Substitutions in a nanobody against thioredoxin-disulfide reductase

The target is thioredoxin-disulfide reductase, or possibly one domain of it: MQTRYSETAPDRAELDALGGPVLVEFGTNWCGFCRAAQAPLAQAYADHPEVRHVKVEDGPGRRLGRSFGVKLWPTLVFMRDGKELARVVRPVDAGEIADGFARIDPPAA

The binder is a nanobody with this starting sequence: QLQLVESGGGLVQAGGSMRLSCAASRNIIDYIMGWHRQAPGKQRELVAKIFSTVTSYADSVKGRFTISRDNTKNTVYLQMNSLKVEDTAVYYCAAITIIGEDEYWGQGTQVTVSS

Here is the predicted structure of the unmutated complex.
């Protein structure tokens, strides 16, 4: 699990080519809602340690966030094999985050 | 620790061709592999990059340069055709994780294009 929003980001096509379950998190290191989301995110993430975390800074002119239509921070985009399966905006508890993880990293049958 | 070693640079006449190679010390499948160049007095610039089957090129080299990779040999190539004097630079191989968290660079290889 990444701890800081990265100032660098992949191109959308590169991100979409990333196989398996991916959590893409958009926000900023100074955002209060982003900071508040970190504890519930860590709690939910503990059950899904194999999910790749792409934690990137968003803002005006940031192409990756624009390509996802991000309006509010943080936005958690749950992807698998290049497809968005769920999205959570400004989460308040681990339950809604865990639901997103389950969509992209379901329990084995 | 990923190590990158470039080869294939040298002197070539304008209009000529040259192929650069970048050998990696381990598997490169999870990295964005790229070629950058730095001409004297200029900032280092991205020339080409590849991740999986996705490629991207600087406008100045489109149609003349081709990046490719062989994952079984952990090697990335830059085929440079129709070379111009403006292509003269030190060329660096780079490997960057998808989020840019870690990056690794080779020592560089000189490419000199004479008229």
């Amino acid at each position: 699990m990444q701890t800081r929003y990265s100032e660098t980001a992949p191109d959308r096509a590169e991100l979409d080519a990333l196989g398996g379950p991916v959590l893409v998190e958009f926000g900023t290191n100074w955002c209060g809602f982003c900071r508040a989301a970190q504890a519930p995110l860590a709690q939910a993430y503990a059950d899904h340690p194999e999910v790749r975390h792409v934690k990137v800074e968003d803002g005006p002119g940031r192409r990756l966030g624009r390509s996802f239509g991000v309006k509010l921070w943080p936005t958690l985009v749950f992807m698998r094999d290049g497809k968005e399966l769920a999205r959570v905006v400004r989460p308040v508890d681990a339950g809604e985050i865990a639901d997103g993880f389950a969509r992209i990293d379901p329990p084995a049958a | 620790q990923l190590q990158l070693v470039e080869s294939g640079g040298g002197l070539v006449q304008a209009g000529g061709s040259m192929r650069l190679s970048c050998a990696a010390s381990r598997n490169i499948i999870d990295y964005i592999m790229g070629w950058h160049r730095q001409a004297p007095g200029k900032q280092r610039e991205l020339v080409a990059k590849i991740f999986s089957t996705v490629t991207s090129y600087a406008d100045s080299v489109k149609g003349r340069f081709t990046i490719s990779r062989d994952n079984t040999k952990n090697t990335v190539y830059l085929q440079m055709n129709s070379l111009k004097v403006e292509d003269t630079a030190v060329y660096y191989c780079a490997a960057i994780t998808i989020i840019g968290e870690d990056e690794y660079w080779g020592q560089g290889t000189q490419v000199t294009v004479s008229s």

The site combines a helical stretch of the target (A13, E14, L15, A17, L18), loop residues (Q2, S6, T8, P10, D11) and a strand from R52 to K55. Numbering runs sequentially along each chain and follows no antibody scheme. All structures and outcomes here are computed predictions, and none is a laboratory measurement.

In the starting binder's CDR1, D30 forms a salt bridge with target R52, and I32 rests against target E14. In CDR2, K49 pairs with target D11 and E14, F51 lies across target E14, A17 and L18, and V54 meets target A13. In CDR3, I98 covers target P10, E14 and L18, while I99 contacts target Q2 and V54 and makes backbone hydrogen bonds to target S6 and T8. Each round applies substitutions to the incumbent, the best binder so far, and is judged against it.

Round 1 makes G100A and E101D in CDR3, and predicted binding is essentially unchanged. Position 100 trades a faint contact with target T8 for one with Q2. E101 only grazes target Q2, whereas the shorter aspartate rests against target S6 and hydrogen-bonds to it. The added bond brings no evident net gain, and the starting design remains the incumbent.

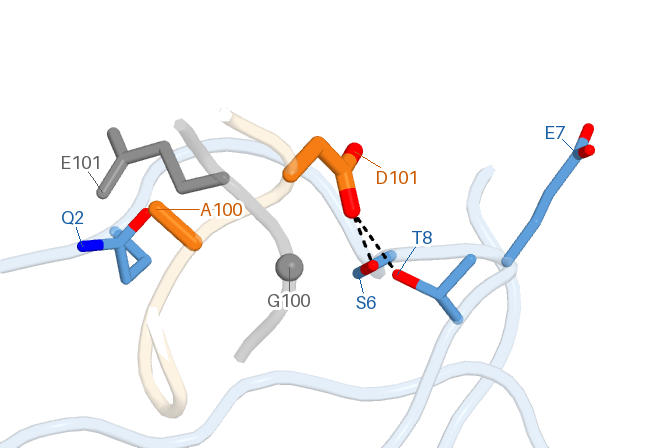
G100A and E101D near target Q2, S6 and T8, with old side chains in gray, new ones in orange and target residues in blue. Only one of the repeated predictions is pictured each time, with dashes for its possible hydrogen bonds; the text goes by what most predictions agree on, which may be fewer bonds.

Round 2 combines S52R in CDR2 with E101A in CDR3, and the pair is predicted to stabilize the complex. Serine hardly reaches target A17, but arginine hydrogen-bonds to the backbone of target A17 and L18, which may outweigh the repulsion from nearby target R52. A101 brushes target S6 and T8 instead of Q2, and the contact with target V54 passes from binder I99 to I98. Either substitution could be responsible, and both enter the incumbent.

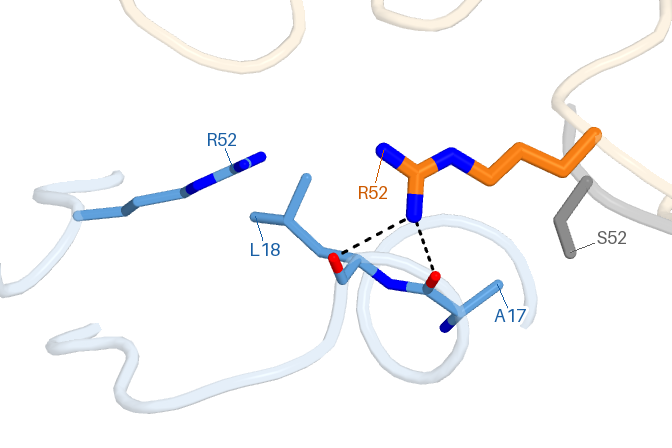
Binder S52R beside target A17, L18 and R52.

Round 3 tries F51R in CDR2 and G100Y in CDR3. Predicted binding is greatly reduced, and the variant cannot be placed reliably on the target. F51 normally covers target E14, A17 and L18, a largely nonpolar surface that probably suits a charged arginine poorly. Tyrosine also adds bulk where G100 only skims target Q2.

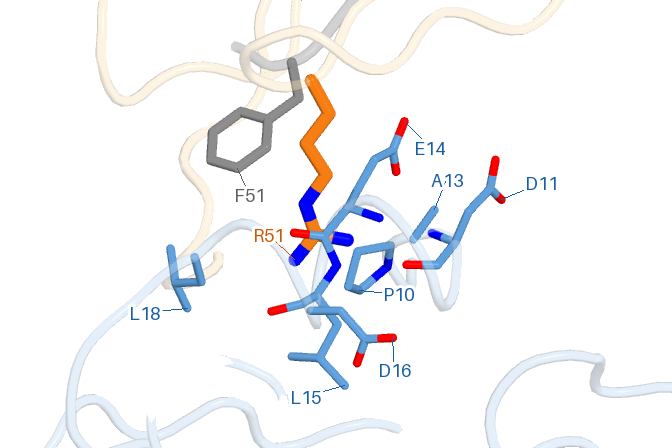
F51R laid onto the earlier design's pose, near target A13, E14 and L18.

With K49L and R52H, both in CDR2, round 4 is expected to give a much weaker binder. Its position is uncertain, so the incumbent's contacts must guide the interpretation. Leucine cannot replace the lysine's salt bridges to target D11 and E14, and histidine may be too short to reach the backbone of target A17 and L18.

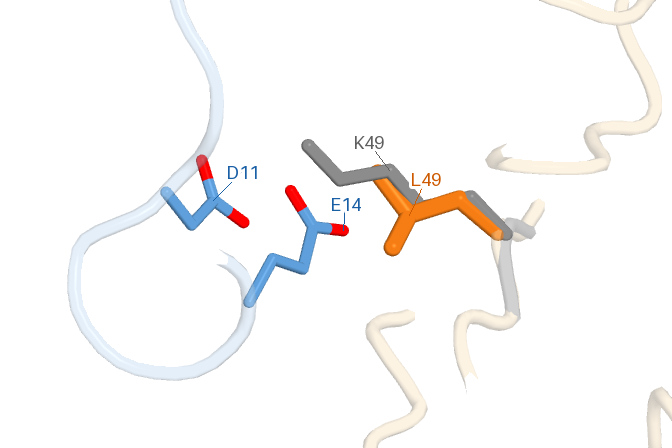
K49L laid onto the earlier design's pose, with target D11 and E14.

Round 5 trims CDR3 with T97S and A101G, and the predicted effect is positive. Neither residue at 97 holds a steady target contact, and G101 skims target S6 and T8 as alanine does. Binder R52 even loses its bond to target A17, and I98 its contact with target V54. The contacts do not explain the gain, though glycine might let the loop bend more comfortably. Both substitutions are carried forward.

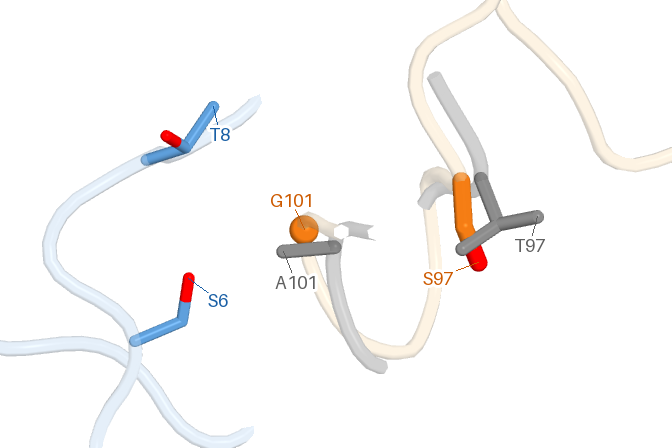
T97S and A101G with target S6 and T8.

Round 6 introduces F51Y and I98V, which are predicted to destabilize the complex severely. No dependable arrangement emerges. In the incumbent, both residues press against target E14 and L18, with F51 also on A17 and I98 on P10. Tyrosine's hydroxyl may be costly to bury there, and the smaller valine may leave a gap.

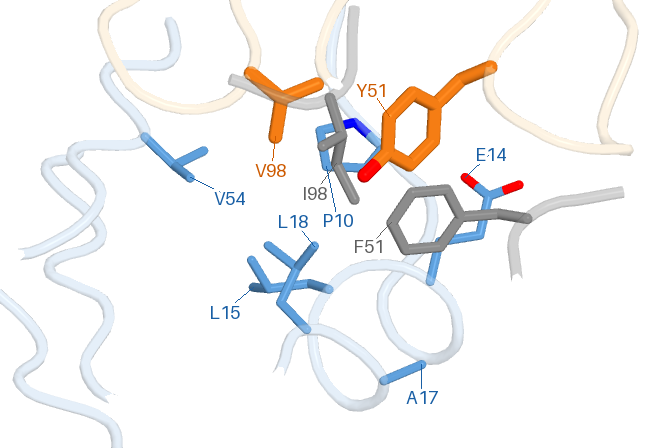
F51Y and I98V among target P10, E14, A17 and L18.

Round 7 pairs I32H in CDR1 with F51K, giving a far poorer predicted binder whose contacts cannot be assigned. The incumbent's I32 lies against target P10 and E14, and F51 against the target helix. Polar histidine and charged lysine probably make poor replacements for this hydrophobic cover, even with acidic E14 nearby.

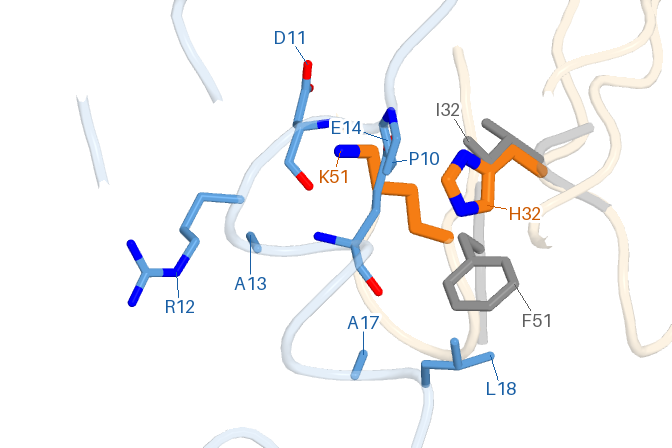
I32H and F51K laid onto the earlier design's pose, near target P10, E14, A17 and L18.

In round 8, CDR3 receives G100S and E103Y, and predicted binding is improved. Where G100 only brushes target Q2 and S6, S100 makes a backbone hydrogen bond to S6. Position 103 stays in marginal contact with target T8, and binder I99 lets go of target Q2. Serine may steady the backbone for bonding, although removing the charge at 103 could also help. This variant becomes the incumbent.

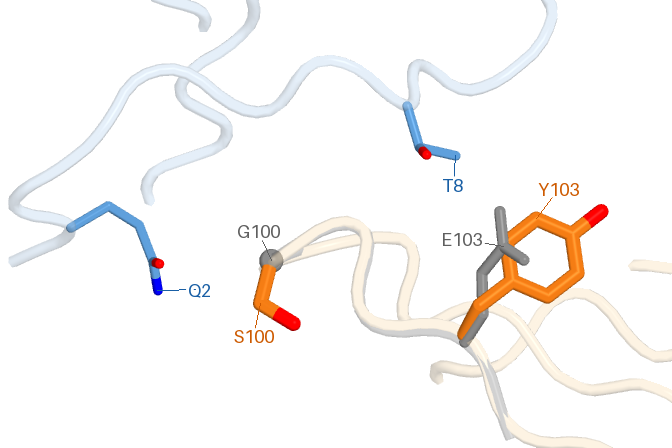
G100S and E103Y with target Q2 and T8.

Round 9 makes I98W and I99T in CDR3, with a strongly negative predicted effect. Tryptophan keeps target P10, E14 and L18 and adds target L15 and V54, while binder K49 gains packing against E14. However, I99, which by now rests on target L18 and R52, gives way to a threonine with only a backbone hydrogen bond to target Q2. Lost packing at 99 or crowding at 98 may outweigh the wider contact.

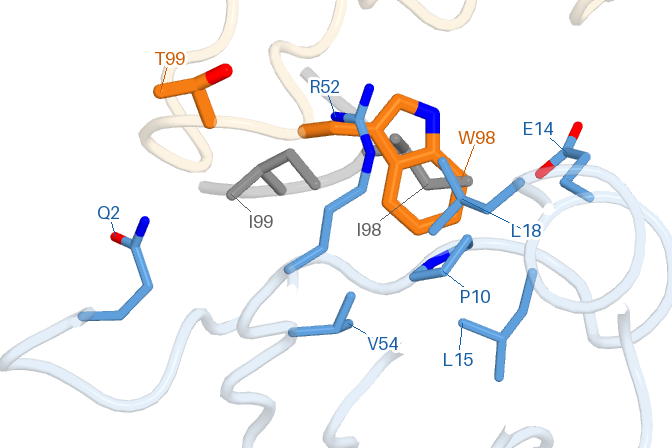
I98W and I99T among target Q2, P10, L15, L18, R52 and V54.

Round 10 tests I99S and G101E. The variant is expected to be a far weaker binder, and its placement is unresolved. Serine is probably too small and polar to replace isoleucine against target L18 and R52, while glutamate puts a charged side chain where glycine passes close to target S6 and T8.

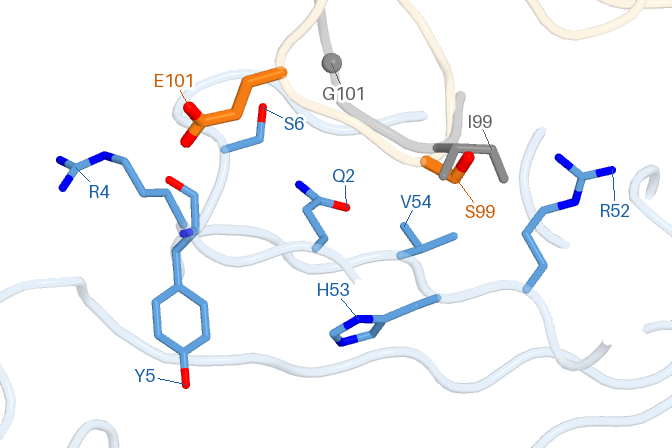
I99S and G101E near target S6, R52 and V54.

Round 11 applies S100G and G101A, and predicted binding falls sharply. There is no trustworthy structure to inspect. Both substitutions restore residues from earlier incumbents, so the size of the loss is hard to explain. Moving the glycine may reshape the loop and disturb the backbone bond from S100 to target S6.

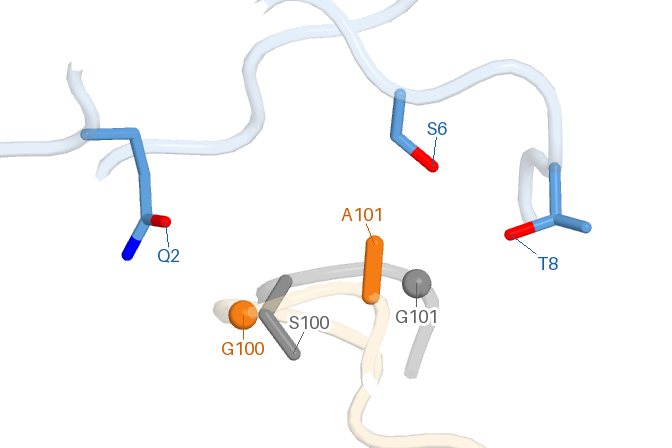
S100G and G101A beside target Q2, S6 and T8.

Round 12, with I99L and G101L, is predicted to destabilize the complex greatly. L99 keeps target R52 but loses L18. L101 packs against target S6, T8 and P10, well beyond glycine's light touch, yet binder I98 loses target E14 and S100 loses its bond to target S6. The leucines seem to gain local packing at the expense of the loop's overall fit.

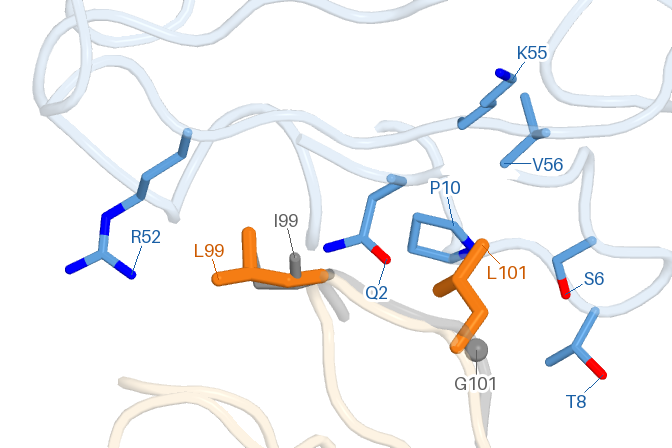
I99L and G101L with target S6, T8, P10 and R52.

Round 13 joins I98W with S100G and yields a much poorer predicted binder, with no well-defined binding geometry. Tryptophan may crowd the isoleucine's place on target P10, E14 and L18, and glycine may loosen the backbone bond to target S6. Keeping I99 is not enough to rescue this combination.

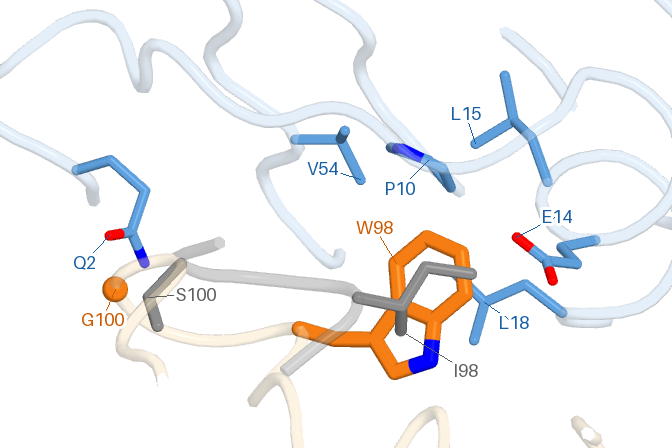
I98W and S100G near target Q2, P10, E14 and L18.

Round 14 brings I32V in CDR1 and V54R in CDR2. The predicted effect is strongly negative, and the new contacts are uncertain. Valine shortens the side chain lying on target P10 and E14. Binder V54 sits against the methyl group of target A13, a small nonpolar contact that a long, charged arginine may not reproduce.

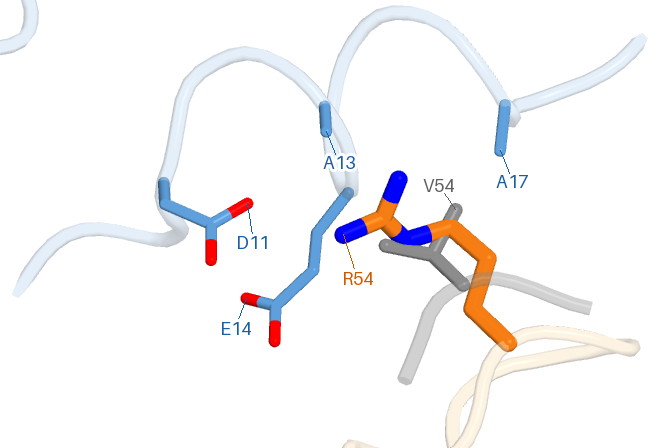
Binder V54R beside target D11, A13, E14 and A17.

Round 15 makes K49R and G101S, and predicted binding is reduced. Arginine retains the salt bridge to target E14 but loses the one to D11, suggesting that geometry matters here as well as charge. S101 forms a hydrogen bond to target S6, which glycine only skims, but S100 loses its own bond to that residue.

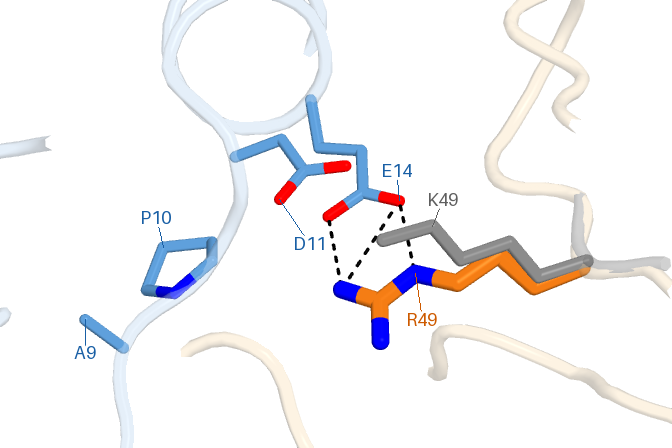
K49R with target P10, D11 and E14.

Round 16 combines S100G and G101E, which are expected to make a much weaker binder. E101 settles against target S6, but position 100 slips from a backbone hydrogen bond to a glancing contact there. Binder R52 also loses its bond to the backbone of target L18, so a change in CDR3 appears to reach across the interface.

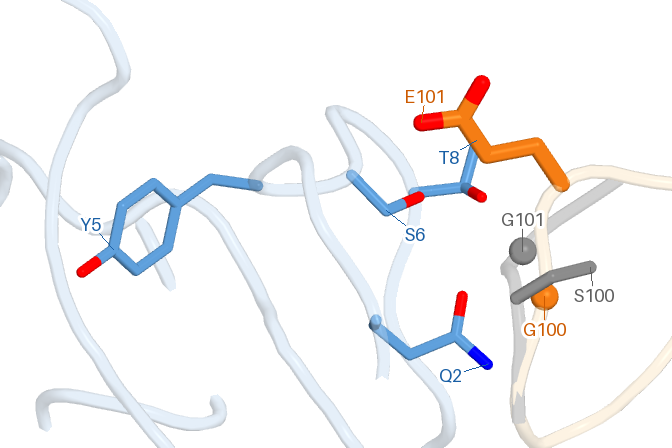
S100G and G101E near target Q2, Y5, S6 and T8.

In round 17, F51M and I98L greatly reduce predicted binding, leaving no reliable view of the complex. Both replacements are hydrophobic, but methionine lacks the flat ring and leucine branches differently from isoleucine. The target surface formed by P10, E14, A17 and L18 probably selects for shape at one or both positions.

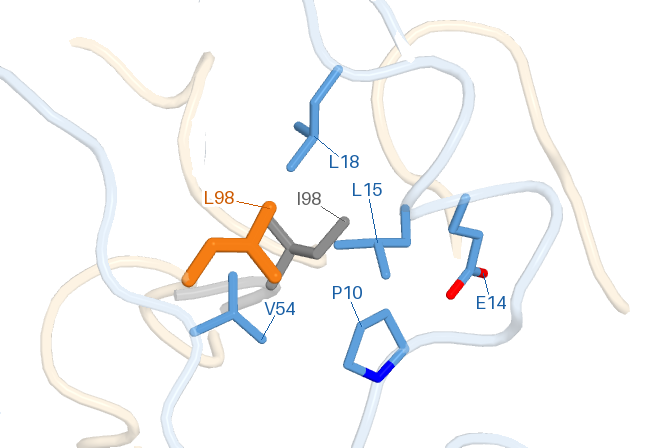
I98L among target P10, E14, L15, L18 and V54.

Round 18 introduces F51T in CDR2 and I96L in CDR3, and the pair is predicted to be highly destabilizing. The binder's orientation is left in doubt. Threonine is unlikely to span target E14, A17 and L18 as phenylalanine does, and leucine may alter the packing that I96 makes against target T8.

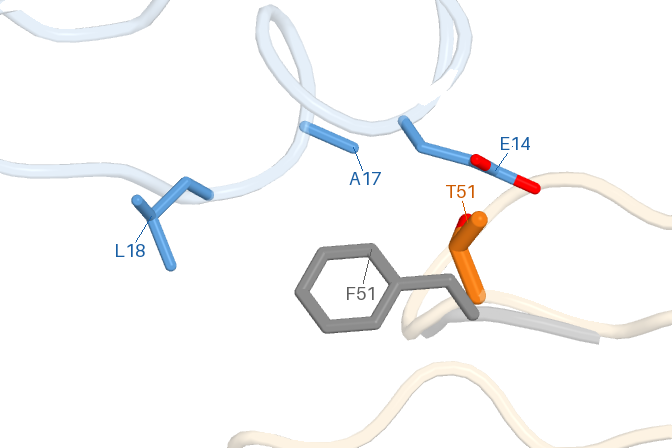
F51T laid onto the earlier design's pose, with target E14, A17 and L18.

Round 19 makes I99A and G101A, producing a far poorer predicted binder with no clear seat on the target. Alanine at 99 removes most of the side chain that meets target L18 and R52. At 101 it may restrict the loop beside target S6 and T8.

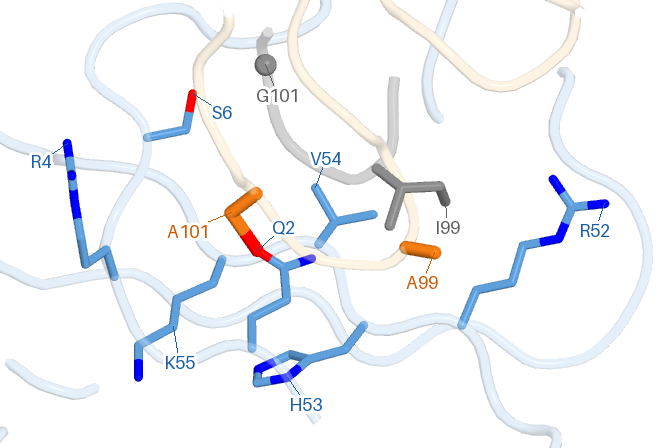
I99A and G101A near target S6, R52 and V54.

The best design is the incumbent from round 8, carrying S52R, T97S, G100S, E101G and E103Y relative to the start. It has a confidently modelled interface and is expected to be a much stronger binder than the starting design.

Its sequence is: QLQLVESGGGLVQAGGSMRLSCAASRNIIDYIMGWHRQAPGKQRELVAKIFRTVTSYADSVKGRFTISRDNTKNTVYLQMNSLKVEDTAVYYCAAISIISGDYYWGQGTQVTVSS

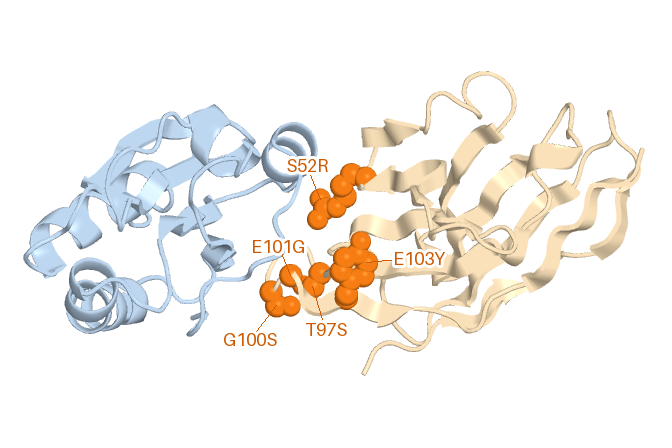
The whole final complex, with the target in pale blue, the binder in pale orange and side chains that differ from the start as orange spheres.

The predictions favor a closely fitted hydrophobic center: binder F51 over target E14, A17 and L18, I98 on target P10, E14 and L18, and I99 on target L18 and R52. Branched nonpolar residues surround it, with binder I32 on target P10 and E14, binder V54 on target A13 and binder I96 on target T8. Because substitutions come in pairs, each single-position preference is an inference.

Around that center, the favored design uses K49 to bridge target D11 and E14, D30 to pair with target R52, and an arginine at binder position 52 to reach the backbone of target L18. In CDR3, serine at 100 followed by glycine at 101 goes with a backbone bond to target S6.

The predictions argue against replacing the binder's F51 or K49, reshaping I98 or I99 even conservatively, and adding bulk at 101. They also disfavor new contacts that come at the cost of established packing, salt bridges or backbone hydrogen bonds.